Scientist: The target is a fibronectin type-III domain-containing protein from Marinilabiliaceae: MEKTKYWLMALVITVLLGCEKMEDNYEQYISHRIYSPKVMDLTAHIGYKTALLEWTNPAGDMAQKIEIVYDDVLIHSEELISSYQLTDLELKGYQVFVYTIDQHGNRSVPAQVYIFPSGEEE

The starting design is a 93-residue minibinder: DEFSEEELRELRERMEEIIRELFRENLEEMRRKGFNARKQRRLYRKMKYRMEDFLENFRRNQRRYEEIQYSREELLEQFRQNMQQYFERALRQ

Computed backbone of the complex, before any changes:
Amino acid sequence: MEKTKYWLMALVITVLLGCEKMEDNYEQYISHRIYSPKVMDLTAHIGYKTALLEWTNPAGDMAQKIEIVYDDVLIHSEELISSYQLTDLELKGYQVFVYTIDQHGNRSVPAQVYIFPSGEEE
Amino acid sequence: DEFSEEELRELRERMEEIIRELFRENLEEMRRKGFNARKQRRLYRKMKYRMEDFLENFRRNQRRYEEIQYSREELLEQFRQNMQQYFERALRQ
């Protein structure tokens, strides 16, 4: 126990460095770095095991591509689409994230929407 | 960073109140659509299931929510809109 005080100090430093994996790049790396402009007004229209996503792309010519992420699925579009239909969804909830990608490869802060596809058939 | 159990419990409590408010606001409509007590309890259970699923998705996406510095109020409004749409769809059938 007495010889553990250095280990307790190291543990505290490790915890602070663990906060630093957020913090090594924390405030200035994550939140103040170069980001592509974000999409606006992301909405979802639920259907039978489907969801139609719609959004408004940012003005200007910086954003050029779209990425959509949910669970382990990544959908990449080389075009700045403003809608996309998800199909073959399971009857569970998904948190869906939509990013733009600018001409330099930077991701936007994502827009998000929660969906739960219909299983109450049509 | 992990969400505390207290944070998740507080969110659940607020979401449960949203579900109860939806039921209170729509009692007459449910009656007009032929919802007896059994149908109402079934719908309530389905909405509670969706609430738990929503909370699990929120927890699973912790890193993405940390990146976007989520707003609790916006999250709850998103939940409310989802539940309202589900409720309205259930009443049409």

Where do they meet?

Colleague: The binder's helix 2 lies against the target's G93, Y114 and F116. The following loop reaches the target's Q95, F97 and P110, while helix 3 meets the strand residues I46 and Q112 to Y114. All structures and outcomes here are computed, not measured, with changes in binding judged by how a structure prediction model rates each interface.

Scientist: Take the binder mutation R89T. In helix 3, R89 rests against the target's I46. How does the candidate compare?

Colleague: It scores about level with the starting design, which remains the baseline. T89 makes no lasting target contact, and the binder's R60 gains a salt bridge to the target's D71. Arginine's contact with I46 seems dispensable.

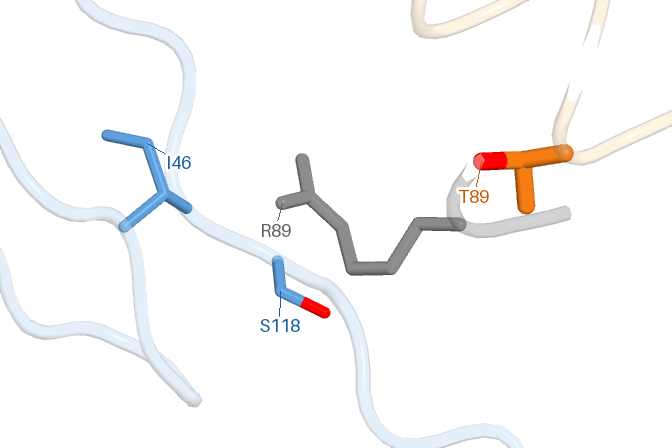
R89T near the target's I46 and S118, with the old side chain gray, the new one orange and target residues blue. Only one of the repeated predictions is pictured each time, with dashes for its possible hydrogen bonds; the description keeps to bonds found in a majority of the models.

Scientist: What about D1E, at the binder's tip, where D1 has no steady partner on the target?

Colleague: The prediction hardly moves, so D1 stays. E1 keeps the charge and is equally unengaged, although the binder's R89 picks up a hydrogen bond to the target's S118.

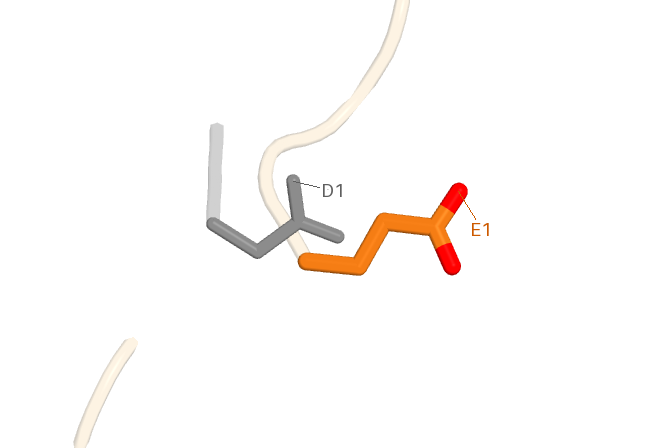
D1E, with the old binder overlaid on the new pose and no target residue close enough to show.

Scientist: In the binder's loop, I68 touches the target's V109 and P110. What does I68F do?

Colleague: It makes no real difference and is dropped. F68 touches the same residues, so either hydrophobic side chain appears adequate. The binder resettles, adding hydrogen bonds from its R50 and Y70 to the target's backbone without a predicted benefit.

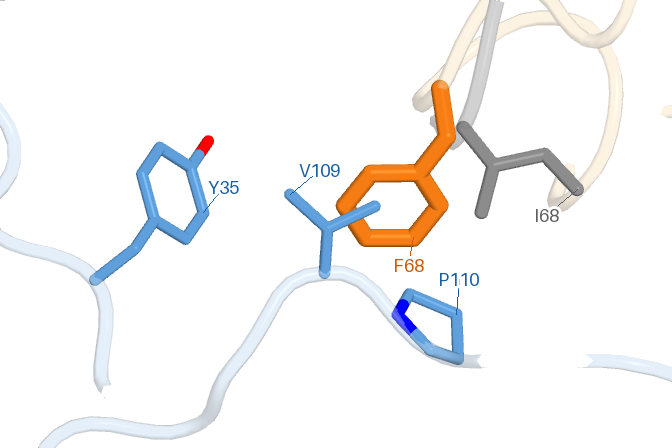
I68F near the target's Y35, V109 and P110, with the old binder overlaid on the new pose.

Scientist: Y49 in helix 2 leans on the target's F116. And Y49A?

Colleague: That scores about the same, and Y49 stays. Alanine loses the contact, suggesting that this aromatic pairing contributes little.

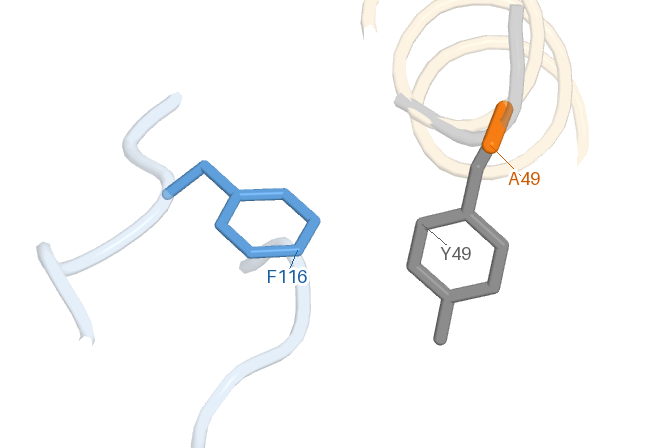
Y49A beside the target's F116.

Scientist: Consider N57H, Q78L and R89D together. N57 in helix 2 hydrogen-bonds to the backbone of the target's G93 and touches its Y94 and Y114. Q78 in helix 3 bonds to the target's Q112 backbone and touches V113 and Y114, while R89 meets I46.

Colleague: The predicted loss is large, so none is kept. The binder can no longer be placed reliably. Leucine cannot make glutamine's hydrogen bond, and aspartate puts a charge near a hydrophobic residue, but no single mutation can be blamed.

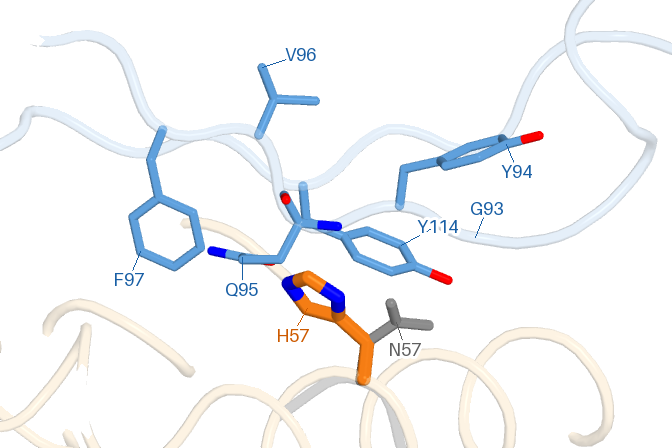
N57H near the target's G93, Y94, Q95, V96, F97 and Y114, with the variant overlaid on the earlier pose.

Scientist: F54 in helix 2 sits against the target's Y114. How does F54Y fare?

Colleague: It ties with the baseline, which stands. Y54 keeps the contact, and its added hydroxyl makes no hydrogen bond to the target, so the ring is probably what counts.

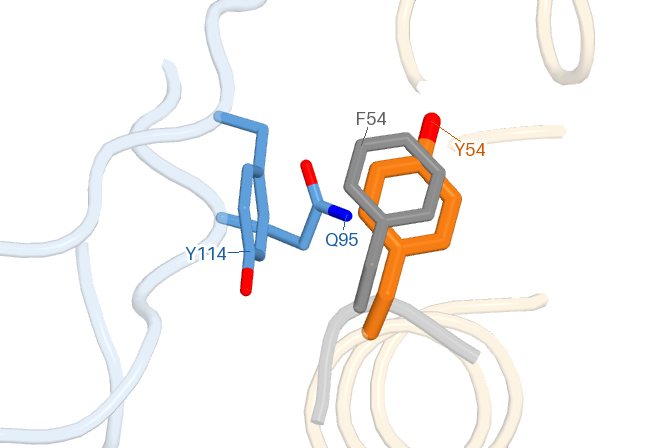
F54Y beside the target's Q95 and Y114.

Scientist: What if R89, against the target's I46, is changed by R89I?

Colleague: That brings a predicted gain and becomes the baseline. I89 touches both I46 and S118, and a compact hydrophobic side chain plausibly suits I46 better than a charged arginine or a small threonine. The binder also repositions: its R50 bonds to the backbone of the target's F116 and P117, and its Q85 to that of A44, while its N61 leaves the target's F97. Those changes may share the credit.

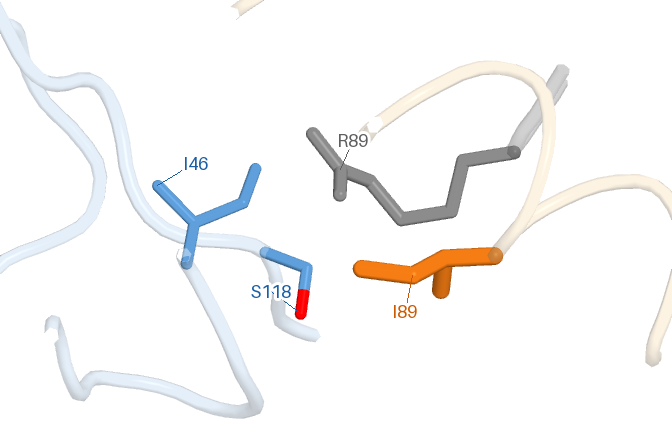
R89I beside the target's I46 and S118.

Scientist: In this baseline, the binder's loop residue Y65 hydrogen-bonds to the target's Q95 and touches Q95 and Q112. What happens with Y65R?

Colleague: It scores above the baseline and is carried forward. Yet R65 has no persistent target contact, and as the binder moves, its Q78 loses hydrogen bonds to the target's Q112. The contacts don't explain this gain.

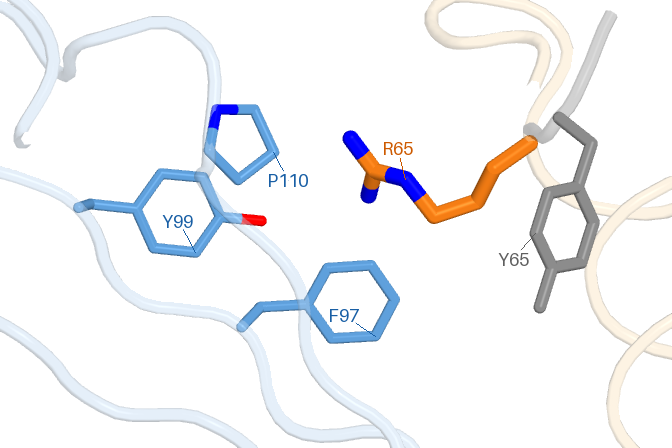
Y65R near the target's F97, Y99 and P110, with the old binder overlaid on the new pose.

Scientist: The binder's I89 touches the target's I46 and S118. What about I89Y?

Colleague: The candidate falls far below the baseline, so I89 stays. In an altered pose, Y89 reaches the target's Y48, S118, G119 and E120 but leaves I46. The ring may be too bulky to sit where isoleucine does, and touching more residues does not compensate.

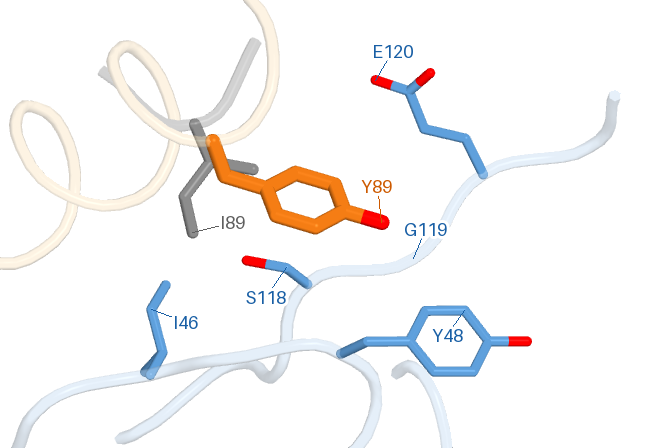
I89Y among the target's I46, Y48, S118, G119 and E120.

Scientist: N82 in helix 3 now touches the target's Y114 and hydrogen-bonds to its backbone. How does N82A do?

Colleague: It gives a large predicted loss and is rejected. A82 still touches Y114, but a methyl group cannot make the bond. The binder shifts and its R50 loses the bond to the target's P117, despite new bonds from its Y70 and Q78 elsewhere. The asparagine amide probably anchors helix 3 to the target's strand.

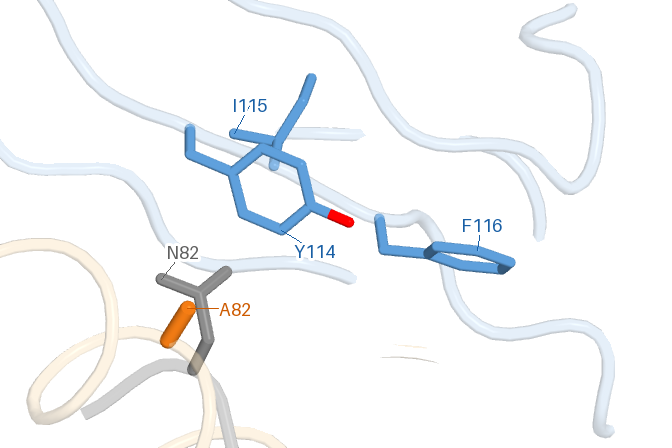
N82A beside the target's Y114, I115 and F116.

Scientist: R50 in helix 2 lies against the target's F116, bonds to the F116 and P117 backbone, and forms a salt bridge with E121. What does R50E do?

Colleague: It scores far below the baseline, so R50 stays. No dependable pose emerges. Glutamate cannot donate those hydrogen bonds and would likely repel the target's E121.

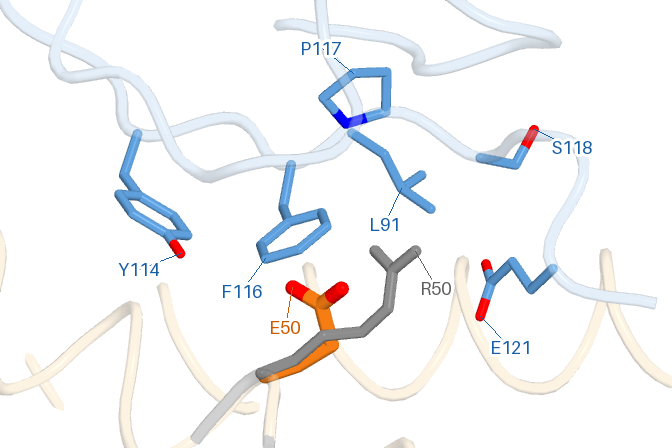
R50E near the target's L91, Y114, F116, P117, S118 and E121, with the variant overlaid on the earlier pose.

Scientist: And R50W, replacing the same arginine and its links to the target's F116, P117 and E121?

Colleague: Another large predicted loss, also discarded, and again the binder's placement is uncertain. Tryptophan gives up the salt bridge, and its rigid rings may fit poorly where a flexible chain lay.

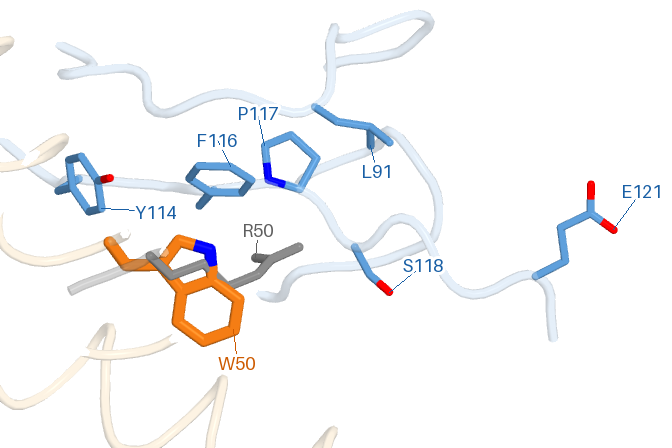
R50W near the target's L91, Y114, F116, P117, S118 and E121.

Scientist: The binder's Q78 currently hydrogen-bonds to the backbone of the target's Y114. What about Q78T?

Colleague: It comes in below the baseline, so Q78 stays. T78 loses touch with the target. Threonine is polar too, but probably too short to reach the strand.

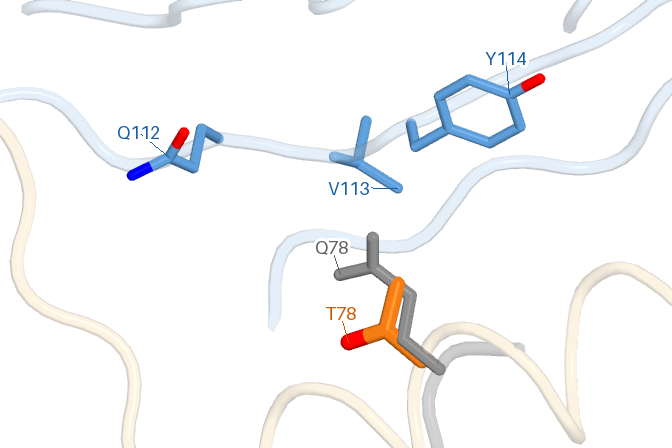
Q78T near the target's Q112, V113 and Y114.

Scientist: How does R50I fare, given the binder arginine's contacts with the target's F116, P117 and E121?

Colleague: It is a predicted loss, though milder than with glutamate or tryptophan, and is not kept. I50 nestles against the target's Y114 and F116. The binder moves, bringing its Y86 to the target's I46 and F116 and taking its I89 off S118. Hydrophobic contact here seems to replace only part of what arginine supplies.

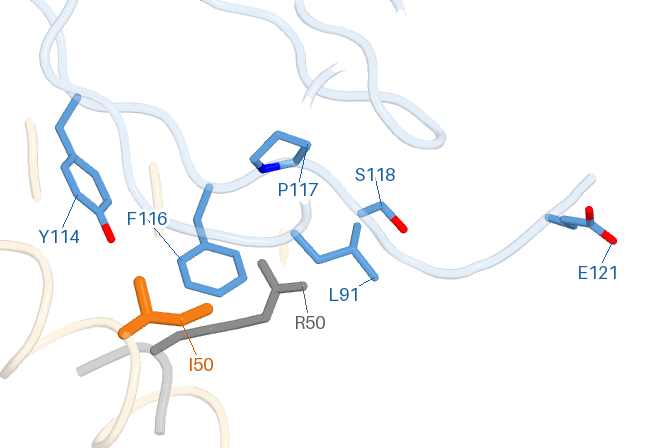
R50I near the target's L91, Y114, F116, P117, S118 and E121.

Scientist: D53 in helix 2 hydrogen-bonds to the target's Y114 and G93 backbone, and touches F116. What happens with D53H?

Colleague: The result is essentially unchanged, as is the baseline. H53 still touches F116 and has a backbone hydrogen bond with Y114, but loses G93. The binder's R50 loses its bonds to the target's backbone, while helix 3 gains contacts with the target's H45, I46 and G47. These changes may cancel, and a negative charge at position 53 looks unnecessary.

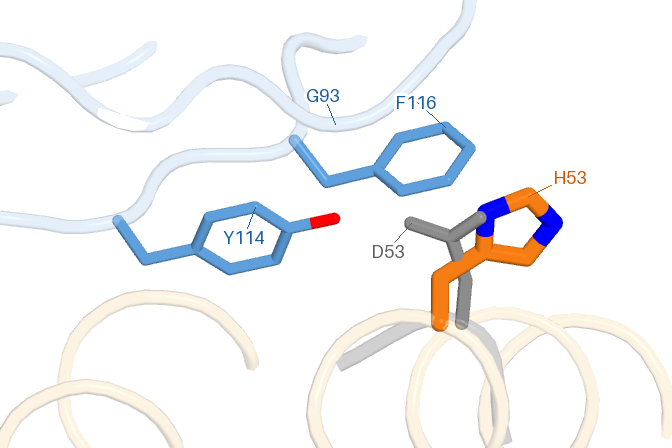
D53H beside the target's G93, Y114 and F116, with the old binder overlaid on the new pose.

Scientist: The binder's N57 now bonds to the target's Q95 and touches Y114. And N57I?

Colleague: That scores below the baseline, so N57 stays. I57 touches only the target's G93. The binder's N61 and Q78 gain bonds to the target's Q95 and Q112, respectively, but a branched hydrocarbon apparently suits this partly polar spot less well than an amide.

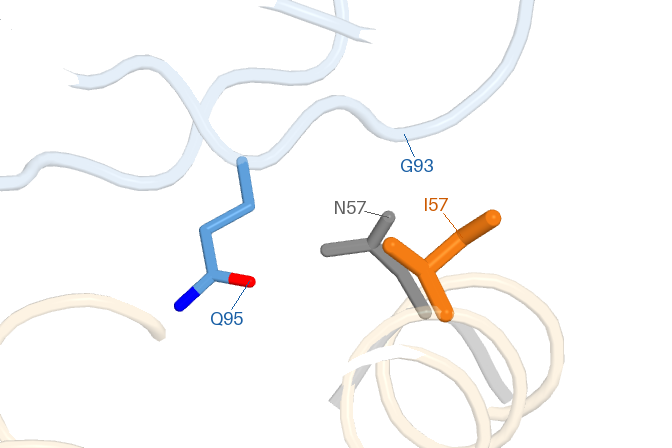
N57I beside the target's G93 and Q95, with the old binder overlaid on the new pose.

Scientist: Q69, in the binder's loop, has no regular contact with the target. What does Q69R do?

Colleague: Neither gain nor loss is predicted, and it is set aside. R69 finds no partner either, though the binder's Y70 gains a bond to the target's Q112 backbone.

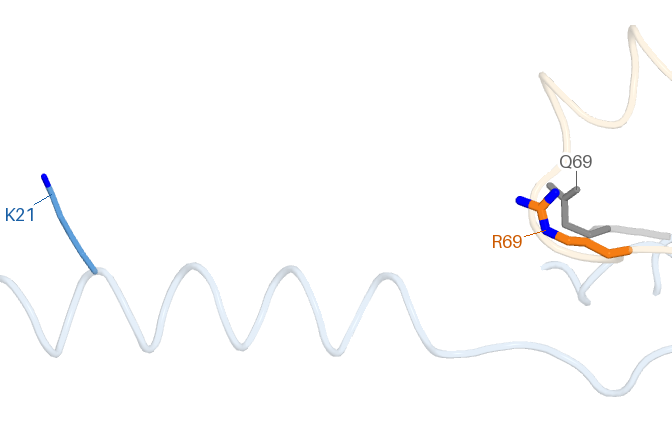
Q69R with the target's K21.

Scientist: K46 in helix 2 lies against the target's E121. How about K46Y?

Colleague: It lands far below the baseline and is not adopted. The prediction offers no trustworthy placement for the binder. Losing a positive charge near the target's acidic tail may hurt in this setting, but that is tentative.

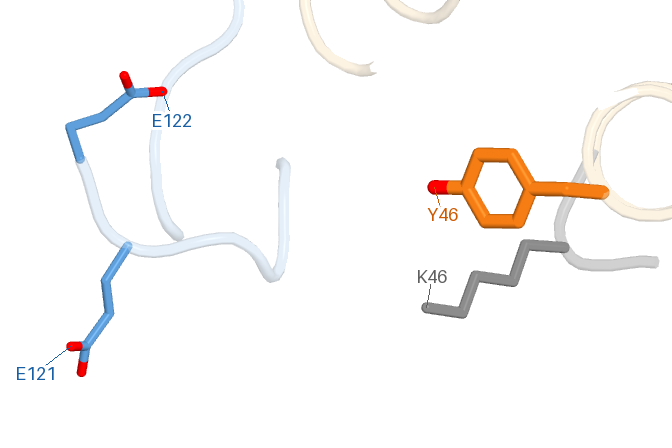
K46Y near the target's E121 and E122.

Scientist: What about K46Y, R50M and D53W together? The binder's K46 meets the target's E121, R50 engages F116, P117 and E121, and D53 engages G93, Y114 and F116.

Colleague: The predicted gain is large, and this becomes the baseline. Y46 only grazes the target's L91 and F116, and M50 rests on F116. W53 spreads across the target's K92, G93 and F116, with a backbone hydrogen bond involving Y114. The binder repositions, its F54 reaching the target's I115 and its N61 and Q78 bonding to Q95 and Q112, while its N82 comes off Y114.

A hydrophobic cluster around the target's F116 may replace the charged arrangement, which could explain why K46Y is tolerated here but not alone. Neither R50M nor D53W appears by itself, so the credit belongs to the combination.

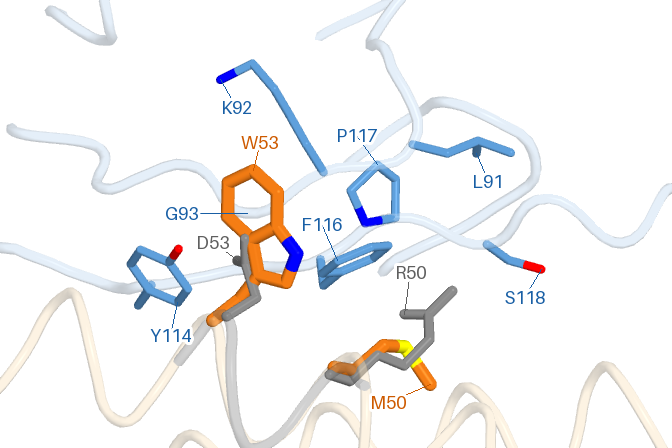
D53W and R50M among the target's L91, K92, G93, Y114, F116, P117 and S118.

Scientist: Which design is best overall?

Colleague: That last candidate, carrying K46Y, R50M, D53W, Y65R and R89I. It scores far above the start, with a confidently predicted interface.

Its sequence is: DEFSEEELRELRERMEEIIRELFRENLEEMRRKGFNARKQRRLYRYMKYMMEWFLENFRRNQRRREEIQYSREELLEQFRQNMQQYFEIALRQ

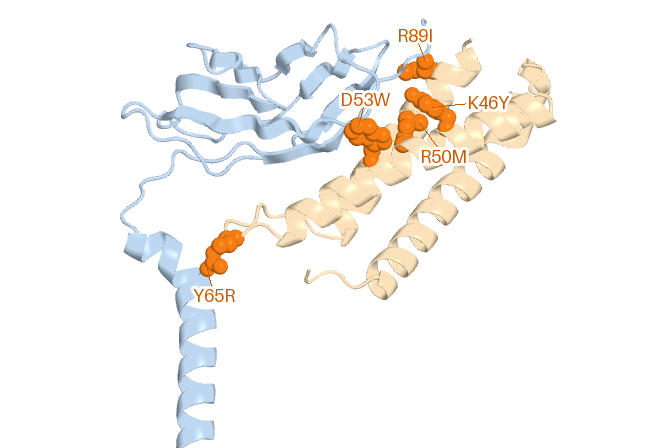
The final complex, with the target pale blue, the binder pale orange and side chains that differ from the start as orange spheres.

Scientist: So what does this target want from a binder?

Colleague: The predictions favor hydrophobic cover around the target's F116 and Y114, supplied by the binder's M50, W53 and F54, with Y46 at the edge. They favor amides at binder positions 78 and 82, long enough to hydrogen-bond to the target's backbone from Q112 to F116, and asparagine at 57 near the target's Q95 and Y114. Position 89 does best with a compact hydrophobic residue against the target's I46. Arginine is preferred to tyrosine at 65 for unclear reasons, while binder positions 1, 49, 68 and 69 tolerate the changes tried.

The predictions argue against shortening the binder's Q78 or N82, isoleucine at 57 and tyrosine at 89. They also disfavor replacing its K46 or R50 in isolation: in these candidates, giving up those charges pays only when positions 46, 50 and 53 change together.